A phenylalanine in a loop near the C-terminus is the landmark of this site on an SRPBCC domain-containing protein from Arthrobacter. The starting nanobody surrounds its ring with side chains from both the framework and the CDR loops. All structures and outcomes here come from computer prediction rather than measurement, and real binding may differ.

Target sequence: MGNISETLYRTLIACPSERVWAELTATGVPRPWMWDSTLSGPLSEGSTYTMAYDGEDLISGTVLAVEQPVRLALTFNPQWNGTVATESPGVLEYTLEHAGEGCELTVRITGLYGASAISVDHDTPGIYAGLKAMLESFPVA

Starting nanobody: QLQLVESGGGLVQAGGSMRLSCAASRNIANYVVGWHRQAPGKQRELVAKIMYDITDYADSVKGRFTISRDNTKNTVYLQMNSLKVEDTAVYYCAALDARTVETYWGQGTQVTVSS

That phenylalanine is the target's F138. Each round makes one mutation in the reference, meaning the best nanobody so far, and compares the two.

## Round 1: R99->T

Q: What does R99->T do in the binder's CDR3?

A: Predicted affinity is far lower. R99 lies against the target's P32 and forms a salt bridge with its D36, while the threonine variant cannot be placed reliably on the target. Threonine probably lacks the reach and charge this spot calls for, and the starting design remains the reference.

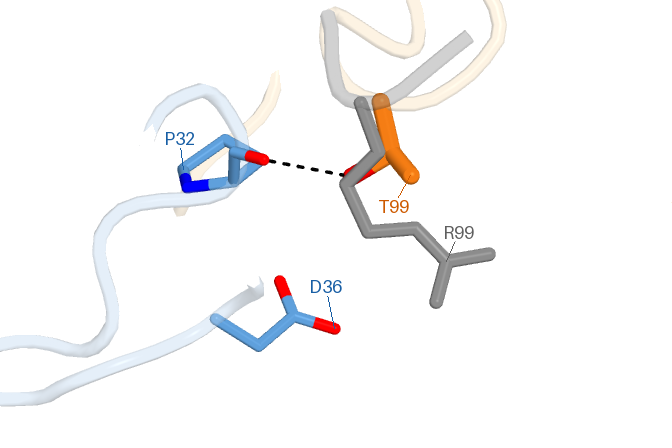
R99->T beside target P32 and D36, with the old side chain in gray, the new one in orange and target residues in blue. Each close-up shows one of several predicted models, with close polar atoms joined by dashes; the description keeps to bonds found in a majority of the models.

## Round 2: M51->L

Q: How does M51->L, an exchange of hydrophobic residues in CDR2, fare?

A: Computed binding goes down sharply, so methionine stays. The binder's M51 rests on the target's M134, and with leucine no dependable binding mode emerges. Leucine's forked end may fit poorly where a slender, flexible chain sits.

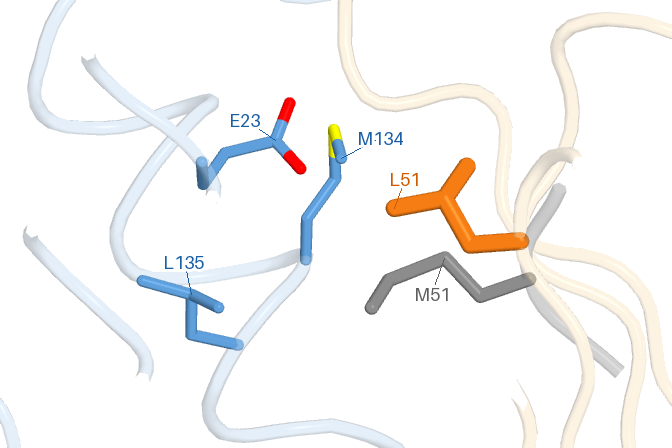
M51->L with target E23, M134 and L135.

## Round 3: V33->L

Q: Does V33->L in CDR1 help or hurt?

A: It is expected to hurt badly and is dropped. V33 only grazes the target's F138, yet leucine leaves the arrangement of the complex uncertain. So faint a contact does not explain the loss.

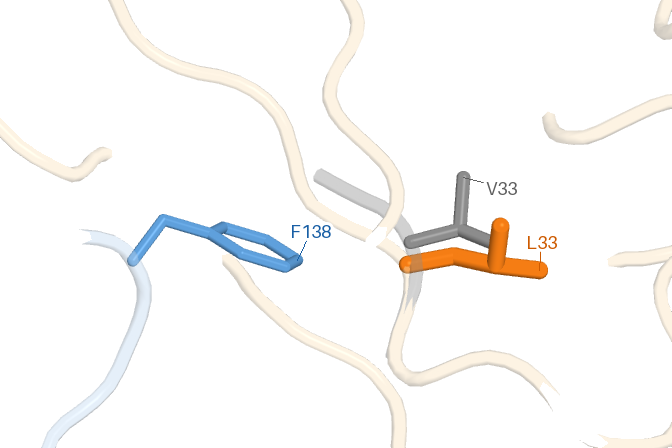
V33->L near target F138.

## Round 4: N30->T

Q: What follows from N30->T, also in CDR1?

A: The nanobody is predicted to bind better, and T30 enters the reference. Both side chains sit against the target's P30 and P32, so the contacts alone do not explain the gain. Threonine's methyl group may suit the nonpolar proline rings better than asparagine's amide.

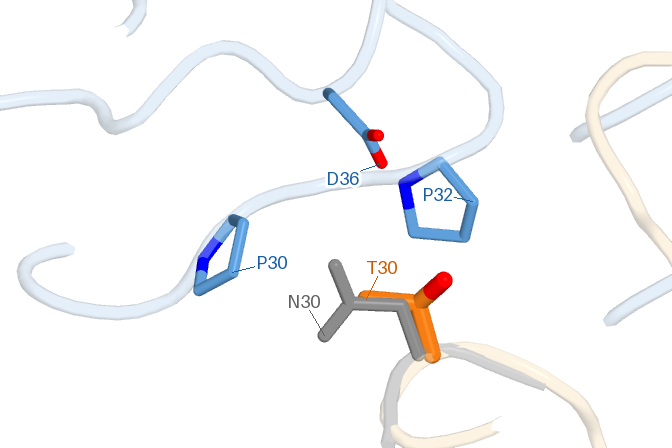
N30->T with target P30, P32 and D36.

## Round 5: Y52->R

Q: What happens when Y52->R puts a positive charge in CDR2?

A: Predicted affinity is higher, and R52 is carried forward. Tyrosine hydrogen-bonds to the target's E23 and leans on its E23, V29, P32 and M134. Arginine gives up P32 but keeps V29 and M134, forms a salt bridge with E23 and hydrogen-bonds to the backbone of target P30. Next door, the binder's M51 gains contact with target L135. Charge pairing combined with a backbone anchor plausibly outweighs the lost ring.

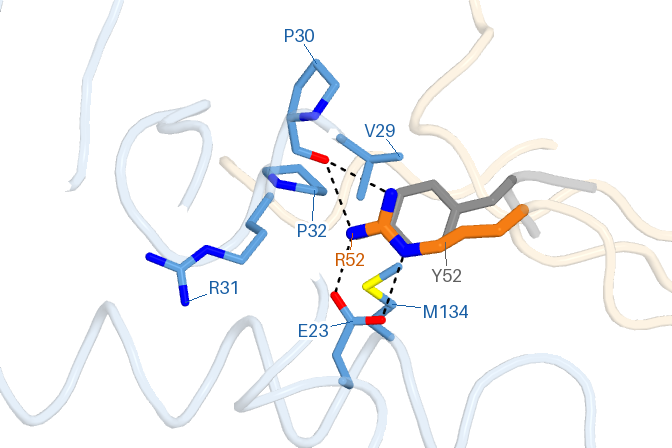
Y52->R among target E23, V29, P30, R31, P32 and M134.

## Round 6: R52->N

Q: How does the same position take R52->N?

A: Computed binding drops steeply, and arginine is kept. Asparagine manages a hydrogen bond to the target's E23, but the salt bridge goes, along with the backbone bond to target P30 and the packing against V29 and M134. A short, neutral amide seems unable to span this patch.

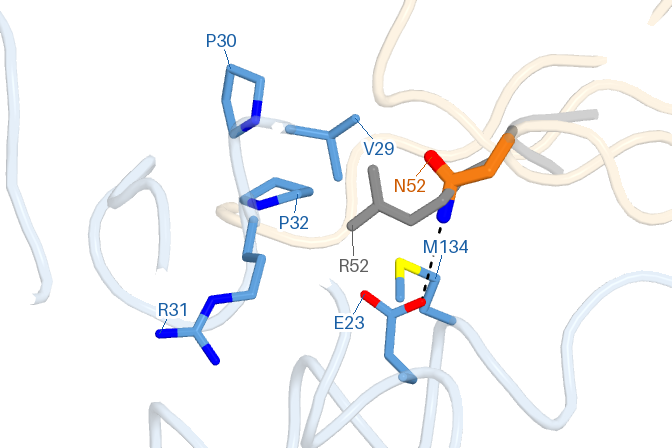
R52->N among target E23, V29, P30, R31, P32 and M134.

## Round 7: M51->V

Q: What comes of shortening the neighboring side chain with M51->V?

A: Predicted affinity is about the same, and the reference keeps M51. Valine still touches the target's M134 but no longer reaches L135, and the binder's L96 loses contact with target F138. Set beside the leucine result, this suggests that shape matters more than length here, although the reference has changed in between.

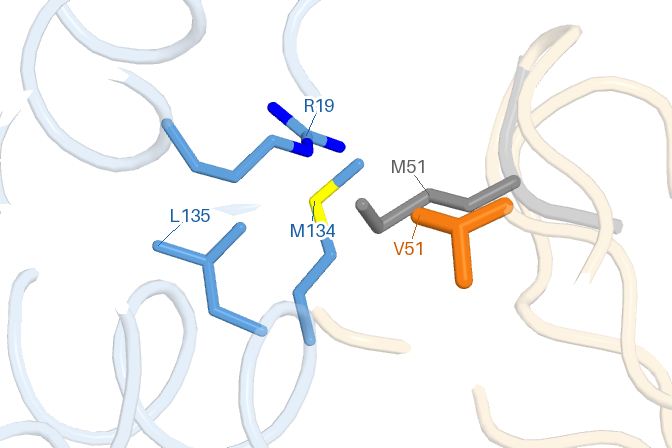
M51->V with target R19, M134 and L135.

## Round 8: R52->K

Q: What does R52->K, one positive residue for another, do in CDR2?

A: This variant is predicted to bind far worse and is set aside. It has no trustworthy placement, so lysine's contacts are unknown. Charge alone appears insufficient: arginine's broad guanidinium group can engage the target's E23 and the backbone of its P30 together, which may be harder for lysine's amine.

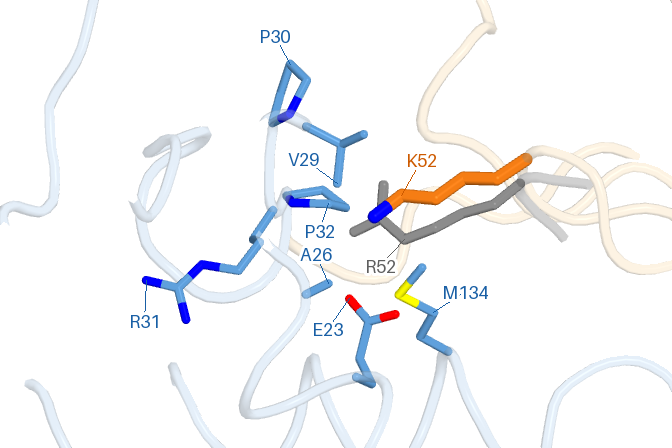
R52->K laid onto the earlier design's pose, with target E23, A26, V29, P30, R31, P32 and M134.

## Round 9: L96->W

Q: How does CDR3 respond to L96->W?

A: Predicted affinity is much lower, so L96 remains. Leucine nestles against the target's A133 and F138, whereas the tryptophan variant finds no convincing way to dock. The indole ring is probably too large for the space.

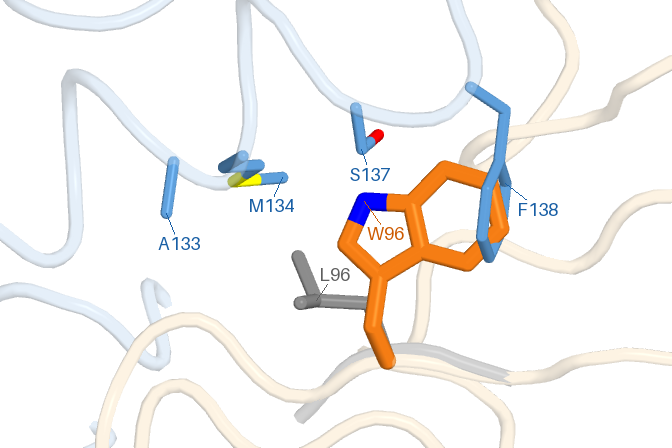
L96->W laid onto the earlier design's pose, with target A133, M134, S137 and F138.

## Round 10: V101->I

Q: What is the effect of V101->I, further along CDR3?

A: Computed binding goes up, and I101 joins the reference. Valine touches the target's A133, while isoleucine also reaches A129 and G130 on the same helix. These small residues likely leave a shallow surface that the extra carbon can cover, apparently more than offsetting the contact that binder L96 loses with A133.

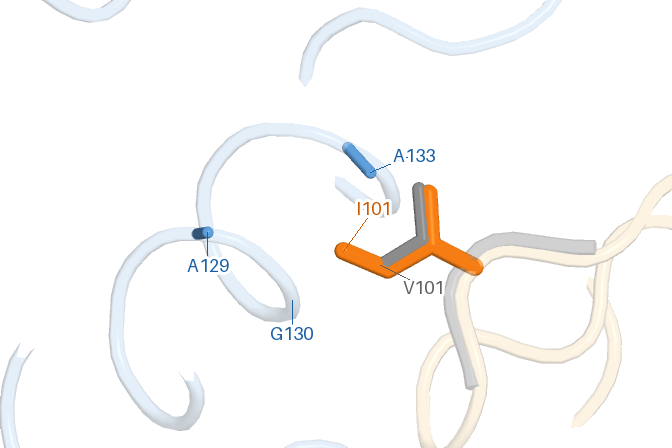
V101->I with target A129, G130 and A133.

## Round 11: L96->V

Q: Where does L96->V, a smaller side chain in CDR3, lead?

A: To far lower predicted affinity, so leucine is retained. Valine keeps leucine's contact with the target's F138 and adds S137, and binder R99 gains packing against target D36. However, the binder's I101 loses target A129 and G130. The shorter residue may shift the loop and undo that coverage of the helix.

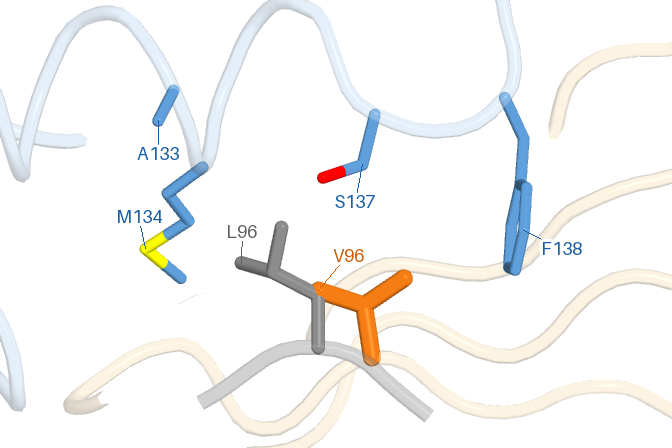
L96->V with target A133, M134, S137 and F138.

## Round 12: A94->F

Q: What if A94->F adds an aromatic ring at the base of CDR3?

A: The mutation is expected to hurt greatly and is not kept. Alanine sits against the target's F138, but the new ring makes no lasting target contact. The binder's H36 and L46 also lose F138, and its V32 loses target S137, although binder K49 and R99 gain packing on S137 and D36, respectively. Alanine's small size probably leaves the room that F138 occupies.

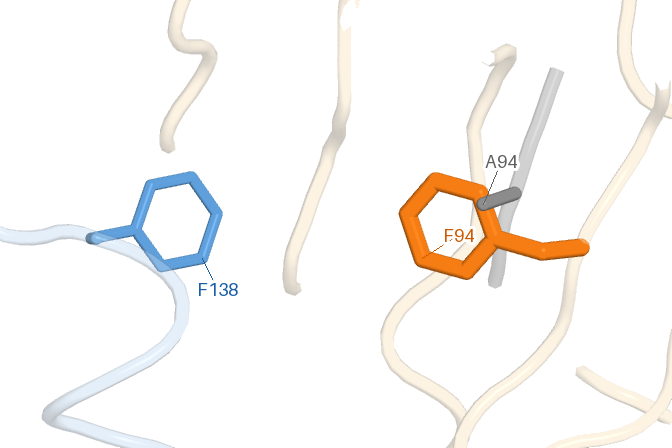
A94->F with target F138.

## Round 13: T30->F

Q: How does an aromatic ring do in CDR1, with T30->F?

A: Computed binding goes down by a wide margin, and T30 stays. Phenylalanine meets the target's P30 and P32 as threonine does, so the contacts offer no explanation. Excess bulk is one possibility.

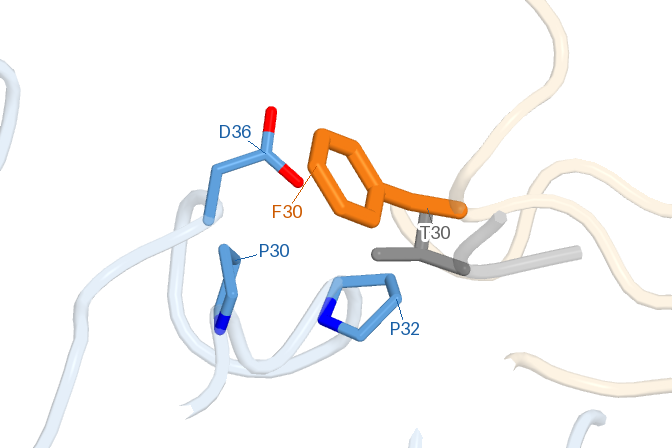
T30->F with target P30, P32 and D36.

## Round 14: V33->K

Q: What results when V33->K brings a charge into CDR1?

A: Predicted affinity hardly moves, and the reference keeps valine. Either residue merely brushes the target's F138. Why lysine is tolerated and leucine is not remains unclear from the contacts.

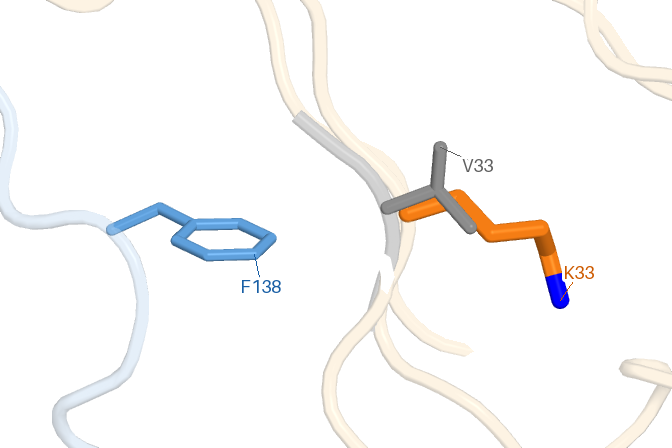
V33->K near target F138.

## Round 15: I54->R

Q: How does I54->R play out in CDR2?

A: Computed binding is essentially level, so I54 stays. Isoleucine lies against the target's R19, and arginine preserves that packing while bringing like charges close together. Flexible side chains and surrounding water may soften the repulsion.

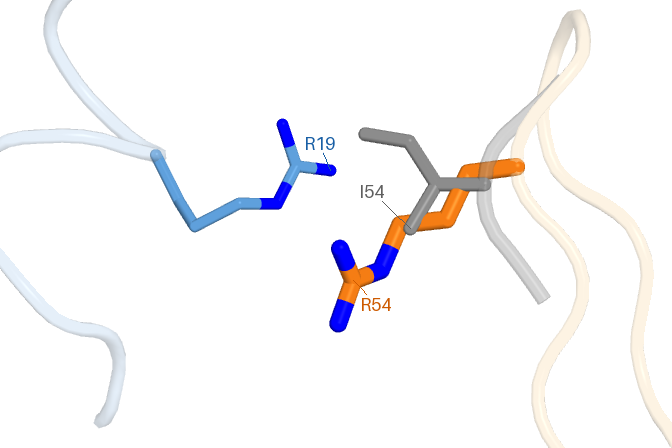
I54->R beside target R19.

## The resulting design

The best design carries N30->T, Y52->R and V101->I. It is predicted to bind far better than the starting nanobody, and its interface is modelled with confidence.

Final sequence: QLQLVESGGGLVQAGGSMRLSCAASRNIATYVVGWHRQAPGKQRELVAKIMRDITDYADSVKGRFTISRDNTKNTVYLQMNSLKVEDTAVYYCAALDARTIETYWGQGTQVTVSS

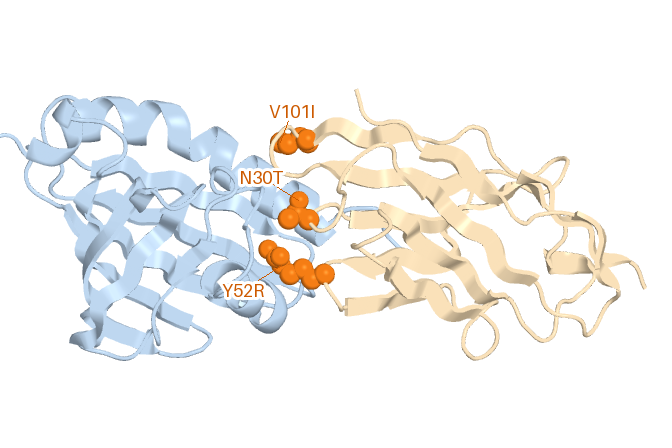
The whole final complex, with the target in pale blue, the binder in pale orange and the side chains changed by N30->T, Y52->R and V101->I as orange spheres.

## What this target wants

The predictions favor a close-fitting cradle for the target's F138, built from the binder's V32, H36, L46, K49, A94, L96 and T103, with K49 also hydrogen-bonding to the backbone of target S137. Within it, they prefer a tiny side chain at position 94 and a mid-sized leucine at 96.

They also favor arginines at binder positions 52 and 99, paired with the target's E23 and D36. Modest side chains supply further packing: threonine at 30 against the target's prolines, methionine or valine at 51 against its M134, and isoleucine at 101 along its helix.

The binder changes to avoid, by these predictions, are bulky aromatics at 30, 94 and 96, valine at 96, leucine at 33 or 51, threonine at 99, and asparagine or even lysine at 52.